# Editing an antibody against a small Rhodobacterales protein

How does an antibody cover oily side chains when charged ones sit right beside them? Burying hydrophobic surface is favorable, but polar groups stripped of water need new partners. The target here, a putative small protein from Rhodobacterales, posed that problem across a site built from helices, strands and loops.

Target sequence: MDTKVAMQGFDLTAKKQIVYVRPVRVKDLPQEVRDQAGGREVLYEVARPDGEQLALTGDRDTAYFLARENDLAPVTLH

Starting antibody Fv: VH: EVQLQQSGTVLARPGASVKMSCKASGYTFTSYFIHWVKQRPGQGLEWIGTIYPGDGFISYNQKFKGKAKLTAVTSASTAYMEVSSLTNEDSAVYYCTRIRFSFKYTDDYWGQGTSVTVSS VL: DVLMTQTPLSLPVSLGDQASISCRSSQSLIFYLGGTSLEWYLQKPGQSPKLLIYKVSNRYSGVPDRFSGSGSGTDFTLKISRVEAEDLGVYYCFQLGATSTFGGGTKLEIK

Structure prediction before any mutation:
Amino acid sequence: MDTKVAMQGFDLTAKKQIVYVRPVRVKDLPQEVRDQAGGREVLYEVARPDGEQLALTGDRDTAYFLARENDLAPVTLH
Amino acid sequence: EVQLQQSGTVLARPGASVKMSCKASGYTFTSYFIHWVKQRPGQGLEWIGTIYPGDGFISYNQKFKGKAKLTAVTSASTAYMEVSSLTNEDSAVYYCTRIRFSFKYTDDYWGQGTSVTVSS
Amino acid sequence: DVLMTQTPLSLPVSLGDQASISCRSSQSLIFYLGGTSLEWYLQKPGQSPKLLIYKVSNRYSGVPDRFSGSGSGTDFTLKISRVEAEDLGVYYCFQLGATSTFGGGTKLEIK
């Protein structure tokens, strides 16, 4: 009975999907990304919990801005 | 249809403050940034700042920090900007705009502008 | 804040000419996988600005194909292949981010 109630808690109520914002080192990225980094040592990744990478930005605030623009709920990962 | 309706023309004296409004309709007000843009007569566009009504996030152009104050009232679907300590340099048309950048497309809607004239 | 430098400030043309407008950012604009948030606007006299190009090179709905955008990193260009009278006005590049910046504008006008 309690399990059925908990399963009902997964109802399709509309709410924003979580994304993670984390720093990534430019030296750890593929060459084509490093070529676009503009001399930066760190970029900020926006990714889904399953690991799907949605964007890289030049600063953390822009990563949060972009997530909000796409109806996503950004959370700092550390 | 998305609409941004701005408050009417303001005539003000130096040193006063003005608070102008931007009433949004046709979309979920709390899900989109509202940006504010200044344009002096015969001059270019200046980005003032933005507000996200959903959580109250605000970002300002450094030039306008302390000069402009952005607020929103979600129950009225209305964004506000207050410009303080007015001088002749504040005489301009002020636009509110919903500029959206998404992974797939960009869209924009502009208010009609609020004209502010500061004179002695 | 990112500085956007637009050239030329004024661009006199004859109808039918090609026009080219340059925009340079003070730092590389990066939205890898999400695209680069660089836009072009046209403002005609007495009107609010209207979006022409988003994400560097995508034409907004209703924008004629004589408008094209290109560029990457810090250097961006708007081209109009054959200028028509309705294209006259002031063009602005715009970078959108946590802080956003307009370029200084380019007035496209008839000689």

Every structure and binding outcome below was computed, and none was measured. H: and L: mark the antibody's heavy and light chains, while target residues have no prefix. Numbering is sequential along each chain.

At the start, the heavy chain lay mainly against the helix carrying Phe65 and Glu69, and the light chain's CDR-L1 loop reached Gln36, Arg40 and the strand around Leu56. A script made each variant from the best design so far, called the parent sequence.

## 1. L:Gln27 to Trp

In CDR-L1, L:Gln27 formed a hydrogen bond with Arg40. The Trp variant was predicted to bind about as well as the parent sequence. The indole rested against Arg40, and L:Tyr32 picked up Ala55. New packing may have offset the lost hydrogen bond, and the edit was not kept.

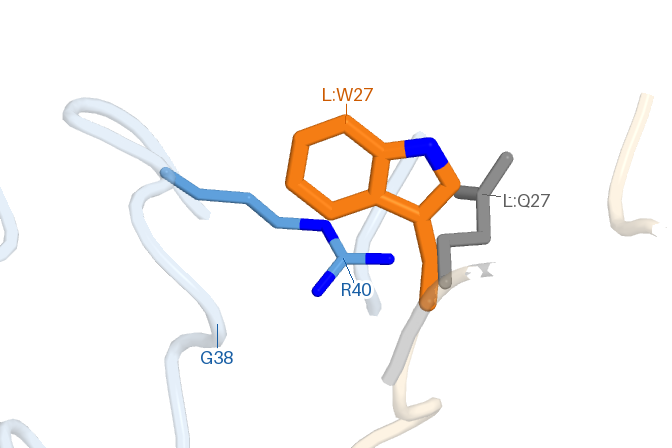
L:Gln27 to Trp near Gly38 and Arg40, with the old side chain gray, the new one orange and target residues blue. These views use one predicted model apiece and draw its polar contacts as dashes; the text goes by what most predictions agree on, which may be fewer bonds.

## 2. H:Phe101 to His, L:Ser28 to Tyr, L:Gly97 to Glu

H:Phe101 in CDR-H3 touched Leu66 and made a backbone hydrogen bond to Glu69. L:Ser28 hydrogen-bonded with Gln36 and Arg40, while L:Gly97 in CDR-L3 grazed Thr62 and Phe65. With these edits, predicted binding got better, and all three were carried forward.

L:Tyr28 lay against Gln36 and Gly38, keeping its backbone bond to Arg40. H:His101 held Glu69 but lost Leu66, and L:Glu97 met Thr62, close to the similarly charged Asp59. Added light-chain packing may have outweighed that repulsion, though no edit was isolated.

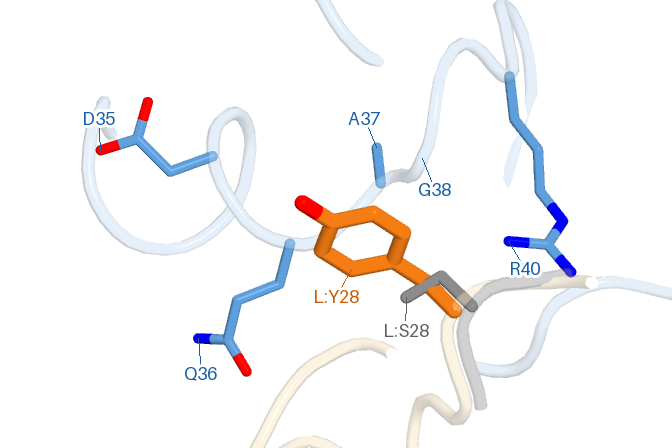
L:Ser28 to Tyr beside Gln36, Gly38 and Arg40.

## 3. H:Phe33 to Pro, H:Ser102 to Arg, L:Tyr32 to Ser

H:Phe33 in CDR-H1 contacted Phe65, Arg68 and Glu69, H:Ser102 touched Asn70, and L:Tyr32 covered Val33 and Leu56. This variant bound far worse in the prediction and was dropped. It could not be placed reliably on the target, leaving its contacts unknown. Removing two aromatic rings, constraining the backbone or adding a bulky charge could each have contributed.

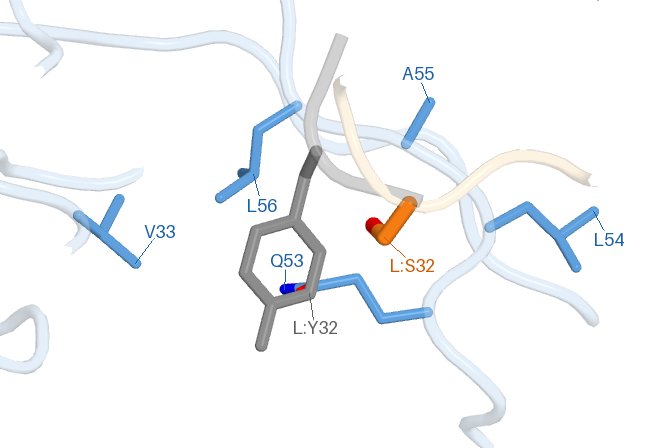
L:Tyr32 to Ser with Val33, Leu54 and Leu56.

## 4. H:Tyr52 to Ser, H:Phe103 to Tyr, L:Leu33 to Asp

H:Tyr52 in CDR-H2 hydrogen-bonded to Lys16 and leaned on Arg68. H:Phe103 sat against Leu54, Leu66 and Asn70, and L:Leu33 against Gln53 and Leu54. The computed verdict on binding was a large loss, so the parent sequence stood. No dependable complex emerged, but bringing a hydroxyl and a carboxylate toward the target's leucines was one plausible cost.

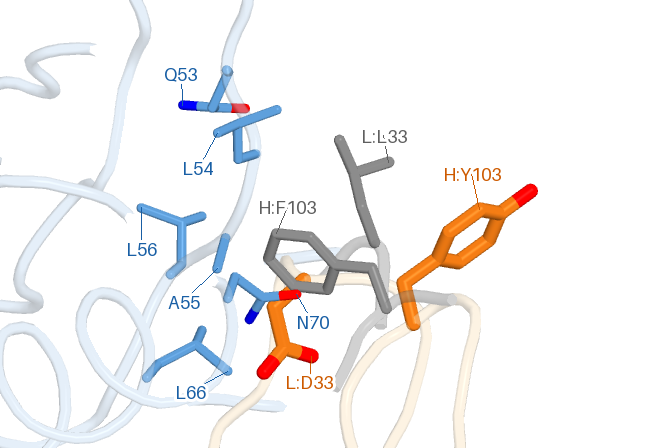
H:Phe103 to Tyr and L:Leu33 to Asp, overlaid on the parent sequence's pose near Gln53, Leu54, Leu66 and Asn70.

## 5. H:Phe33 to Leu, H:Ser102 to Tyr, L:Tyr28 to Phe

H:Phe33 met Phe65, Arg68 and Glu69, H:Ser102 met Asn70, and L:Tyr28 touched Gln36, Gly38 and Arg40. The variant was expected to bind far less avidly than the parent sequence and was discarded.

H:Leu33 retained Phe65 and Glu69, but H:Tyr102 only brushed Asn70, L:Phe28 kept just Gly38, and L:Ala98 lost its hold on Thr62. These scattered losses suggested a shifted interface that could not be pinned on one edit.

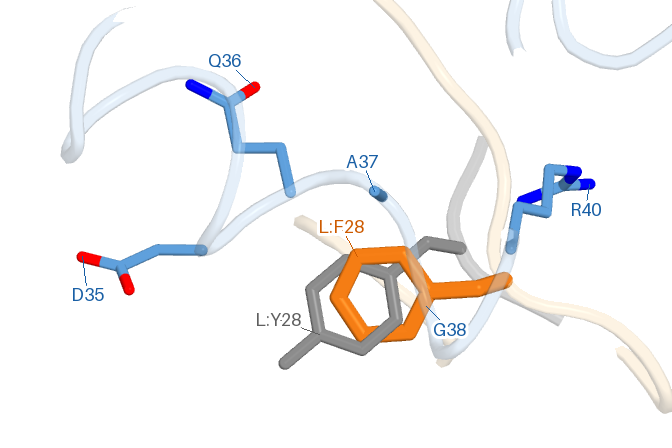
L:Tyr28 to Phe near Gln36, Gly38 and Arg40.

## 6. H:Phe33 to Trp, H:Arg100 to Gly, L:Ala98 to Leu

All three positions faced the same helix: H:Phe33 at Phe65, Arg68 and Glu69, H:Arg100 bonded to the Glu69 backbone, and L:Ala98 at Asp61, Thr62 and Phe65. Here, modelled binding got much worse, and the edits were left behind. There was no trustworthy pose to inspect. The larger side chains may have crowded the helix, or glycine may have loosened CDR-H3.

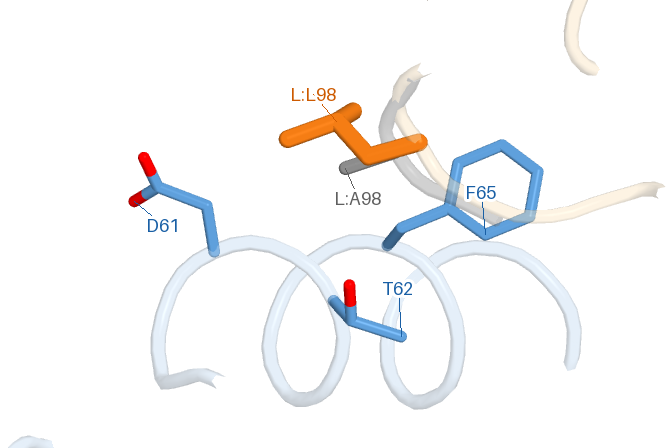
L:Ala98 to Leu with Asp61, Thr62 and Phe65.

## 7. H:Phe33 to Val

This edit replaced the ring lying against Phe65, Arg68 and Glu69 with a short, branched side chain. The variant bound far better, by prediction, and became the parent sequence.

H:Val33 still touched Phe65 and Glu69. Around it, H:Thr50 and H:Tyr52 took over from H:His35 and L:Leu96 on Phe65, H:Asp55 gained a hydrogen bond to Tyr64, and H:Phe57 left Arg68. Valine probably let the helix settle against CDR-H2. Leucine had made the same direct contacts in variant 5, but it was longer and came with other edits.

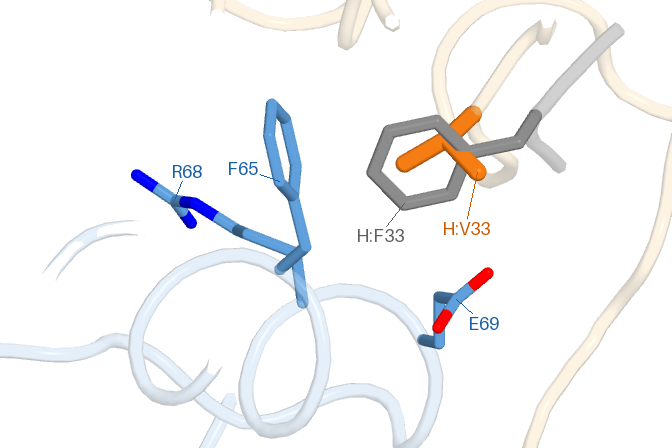
H:Phe33 to Val beside Phe65, Arg68 and Glu69.

## 8. H:Phe57 to His, H:Arg100 to Asn, L:Gly35 to Thr

H:Phe57 now rested on Asp61, Tyr64 and Phe65. H:Arg100 still bonded to the Glu69 backbone, and L:Gly35 had no consistent partner. The predicted effect on binding was a gain, and all three edits were kept.

H:His57 hydrogen-bonded to Asp61 while staying against both aromatic rings. H:Asn100 only skimmed Glu69, as L:Thr35 did Leu54 and Leu56. A polar ring seemed well suited to this acidic and aromatic patch, although its share of the gain was unknown.

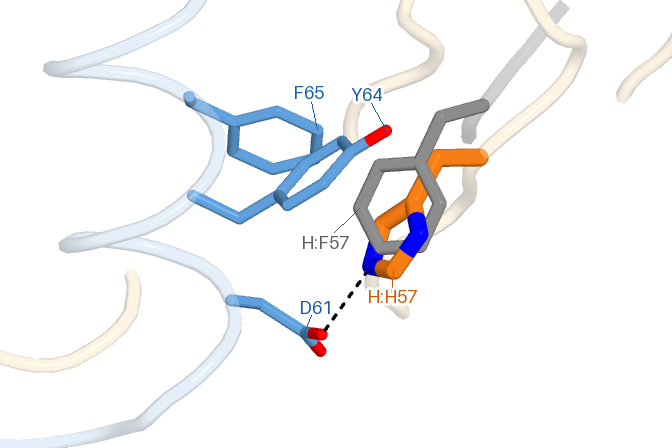
H:Phe57 to His with Asp61, Tyr64 and Phe65.

## 9. L:Tyr32 to Phe

L:Tyr32 covered Val33 and Leu56, with a backbone hydrogen bond to Gln36. The Phe variant was expected to bind about as well as the parent sequence and was not adopted. Its ring lay along Gln53, Ala55 and Leu56, apparently trading one set of contacts for a comparable one without needing the hydroxyl.

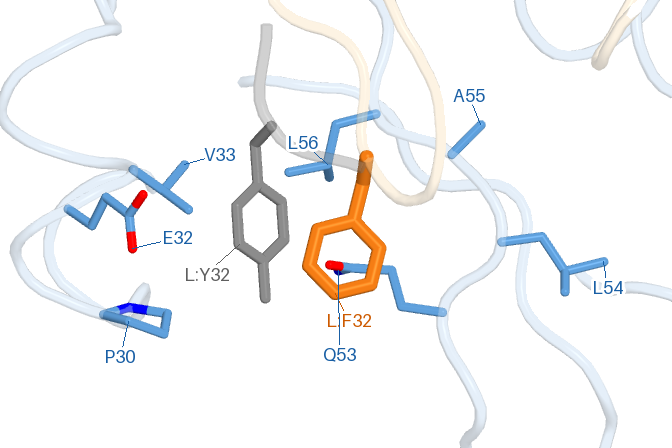
L:Tyr32 to Phe among Val33, Gln53, Ala55 and Leu56.

## 10. H:Phe103 to Asn, L:Ala98 to Asn, L:Thr99 to Val

H:Phe103 nestled among Leu54, Leu66, Asn70 and Leu72. L:Ala98 now touched Gly58, and the L:Thr99 backbone bonded to Asp59 and Thr62. For this combination, predicted binding got far worse, and nothing was kept.

Both light-chain positions held their contacts, whereas H:Asn103 lost the leucines and scarcely reached Asn70. Uncovering that hydrophobic cluster was the likeliest cause, though the edit was not tested alone.

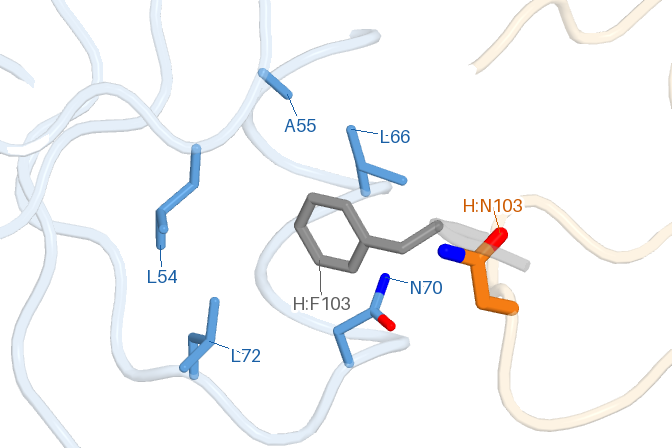
H:Phe103 to Asn with Leu54, Leu66, Asn70 and Leu72.

## 11. H:Tyr32 to Arg, H:Ile58 to Leu, L:Ala98 to Arg

H:Tyr32 grazed Glu69, H:Ile58 grazed Asp61 and Phe65, and L:Ala98 sat on Gly58. The variant bound far worse, as modelled, and was set aside.

H:Arg32 formed a salt bridge with Glu69, and several contacts appeared elsewhere. However, L:Arg98 brought its positive charge near Arg40, and H:His101 lost Phe65 and its hydrogen bonds to Glu69. Repulsion and a disturbed CDR-H3 may have outweighed the additions.

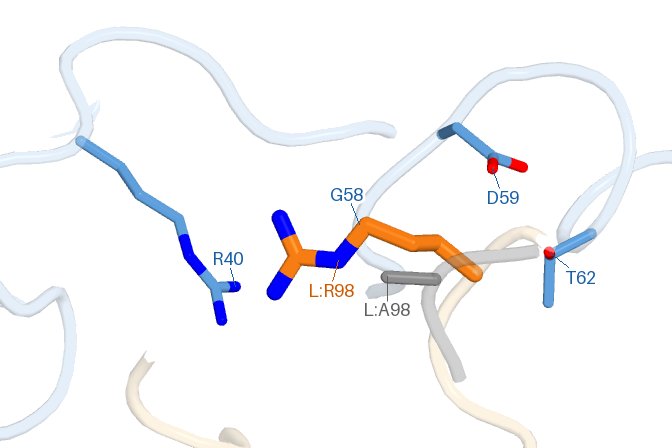
L:Ala98 to Arg near Arg40, Gly58 and Asp59.

## 12. H:Asn100 to Ile, L:Tyr28 to Phe, L:Ile30 to Val

H:Asn100 lightly touched Glu69, L:Tyr28 engaged Gln36, Gly38 and Arg40, and L:Ile30 met Leu43. The computed call for binding was essentially no change, so the parent sequence stayed.

H:Ile100 packed against Glu69, L:Val30 moved to Gln36, and L:Glu97 gained a salt bridge with Arg40. L:Phe28 reproduced tyrosine's contacts, suggesting that this edit alone did not explain variant 5.

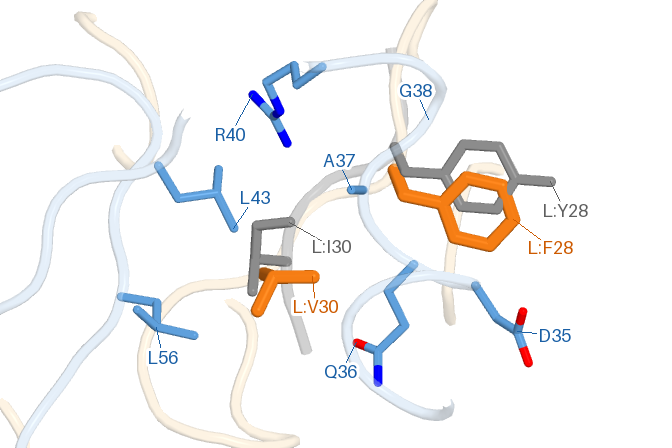
L:Tyr28 to Phe and L:Ile30 to Val with Gln36, Gly38, Arg40 and Leu43.

## 13. H:His101 to Gln

The H:His101 ring touched Phe65 and Leu66 and hydrogen-bonded to Glu69, while its backbone bonded to Glu69 and Asn70. The Gln variant was predicted to bind about as avidly as the parent sequence and was not retained.

Only the backbone bonds survived at this position. Either the ring mattered little, or new contacts compensated: H:Phe103 bonded to Asn70, and L:Ile30 reached Gln36 and Arg40.

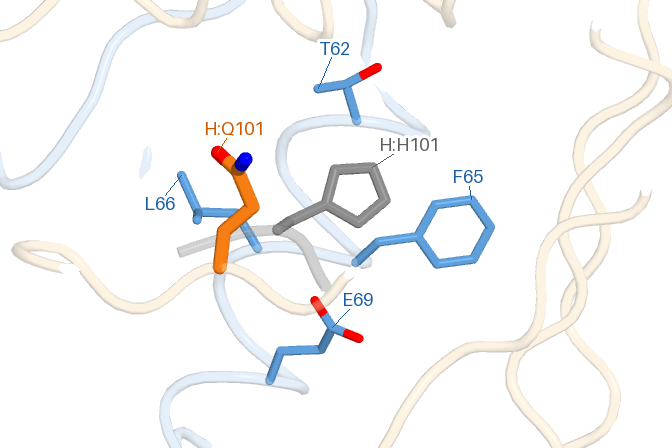
H:His101 to Gln beside Phe65, Leu66 and Glu69.

## 14. H:Tyr32 to Asn

H:Tyr32 made only glancing contact with Glu69. With asparagine there, computed binding stayed about where it was, and tyrosine remained. The amide hydrogen-bonded to Glu69, but may simply have replaced equally good bonds to water.

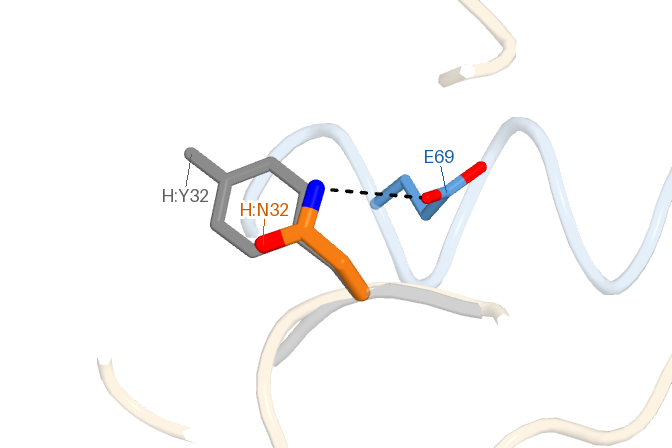
H:Tyr32 to Asn next to Glu69.

## 15. H:Tyr32 to Val, H:Ile58 to Asp, H:Ile99 to Pro

These residues were at the fringe of the interface, H:Tyr32 and H:Ile99 by Glu69 and H:Ile58 by Asp61 and Phe65. The variant bound far worse, according to the prediction, and was rejected.

None of the replacements made firm contact, and H:His101 lost Phe65 and its backbone bonds to Glu69 and Asn70. Proline may have reshaped CDR-H3, and a carboxylate near Asp61 could have added a penalty.

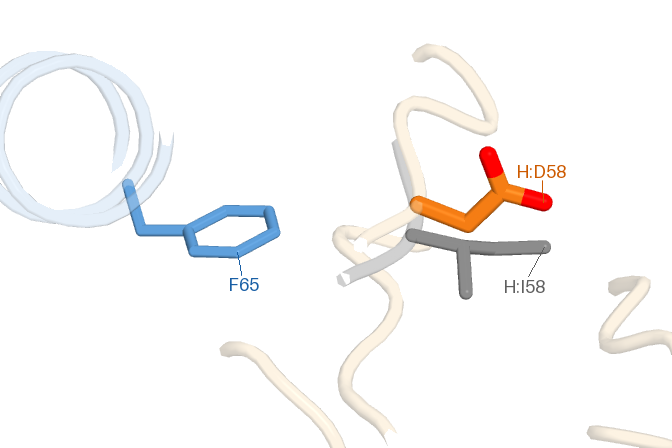
H:Ile58 to Asp near Phe65.

## 16. H:Ser59 to Val, H:Phe103 to Tyr, L:Ile30 to Leu

H:Ser59 hydrogen-bonded to Asp61 and touched Phe65, H:Phe103 occupied the leucine cluster, and L:Ile30 contacted Leu43. The binding prediction was a large loss, and the edits went no further.

H:Val59 kept the packing without the hydrogen bond, H:Tyr103 lost Leu54 and Leu72, and L:Leu30 merely brushed Gln36 and Leu56. CDR-L3 contacts shifted from Gly58 and Asp59 toward Asp61 and Thr62. Removing a hydroxyl beside an acid and adding one among leucines could both have hurt.

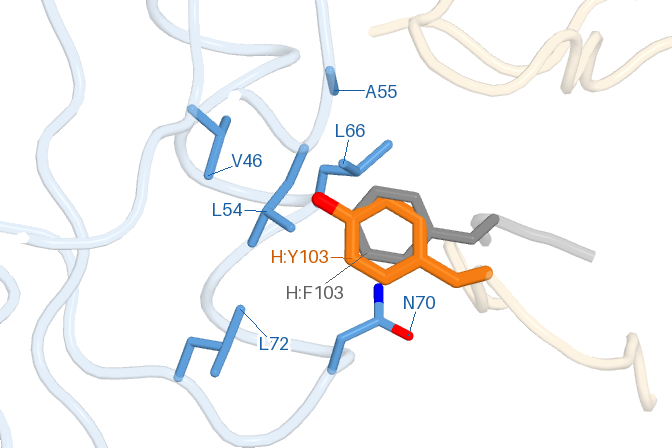
H:Phe103 to Tyr among Leu54, Leu66, Asn70 and Leu72.

## 17. H:Ser102 to Gln

H:Ser102 lay just within reach of Leu66 and Asn70. The Gln variant was expected to bind less avidly than the parent sequence and was not kept.

Glutamine bonded to the Glu69 backbone, while H:His101 lost its side-chain contacts with Phe65, Leu66 and Glu69. Similar losses had been tolerated in variant 13, so the contacts did not fully explain this result. The longer side chain may have strained the loop.

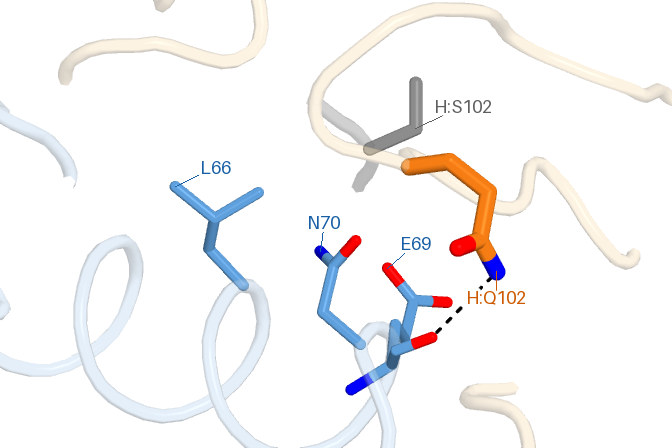
H:Ser102 to Gln with Leu66, Glu69 and Asn70.

## What this target wants from a binder

The best design was variant 8, predicted to bind far better than the start, with a confidently modelled interface. It carried H:Phe33 to Val, H:Phe57 to His, H:Arg100 to Asn, H:Phe101 to His, L:Ser28 to Tyr, L:Gly35 to Thr and L:Gly97 to Glu.

Final sequence: VH: EVQLQQSGTVLARPGASVKMSCKASGYTFTSYVIHWVKQRPGQGLEWIGTIYPGDGHISYNQKFKGKAKLTAVTSASTAYMEVSSLTNEDSAVYYCTRINHSFKYTDDYWGQGTSVTVSS VL: DVLMTQTPLSLPVSLGDQASISCRSSQYLIFYLGTTSLEWYLQKPGQSPKLLIYKVSNRYSGVPDRFSGSGSGTDFTLKISRVEAEDLGVYYCFQLEATSTFGGGTKLEIK

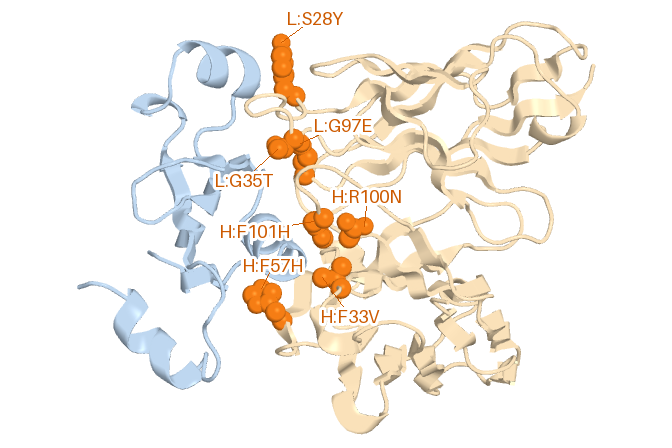
The final complex, with the target pale blue, the binder pale orange and side chains that differ from the start as orange spheres.

Against the Phe65 helix, the predictions favored compact, hydrophobic H:Val33, the only edit shown to help on its own. Nearby, H:Thr50 and H:Tyr52 covered Phe65, while polar H:Asp55, H:His57 and H:Ser59 supplied hydrogen bonds to Tyr64 or Asp61.

In CDR-H3, they favored nonpolar H:Phe103 among the leucines, small H:Ser102, and a backbone at H:101 able to bond with Glu69 and Asn70, with either His or Gln. On the light chain, Tyr or Phe served at L:28 and L:32, L:Leu33 covered Leu54, and the CDR-L3 backbone held Gly58, Asp59 and Thr62 around small L:Ala98.

The predictions argued against polar groups at the leucine cluster, larger residues at H:102 or L:98, positive charge near Arg40, and proline at H:33 or H:99, though most of those warnings came from combined edits. An extra hydrogen bond or salt bridge did not reliably improve predicted binding, and the largest gain appeared to come from making room for the target's helix.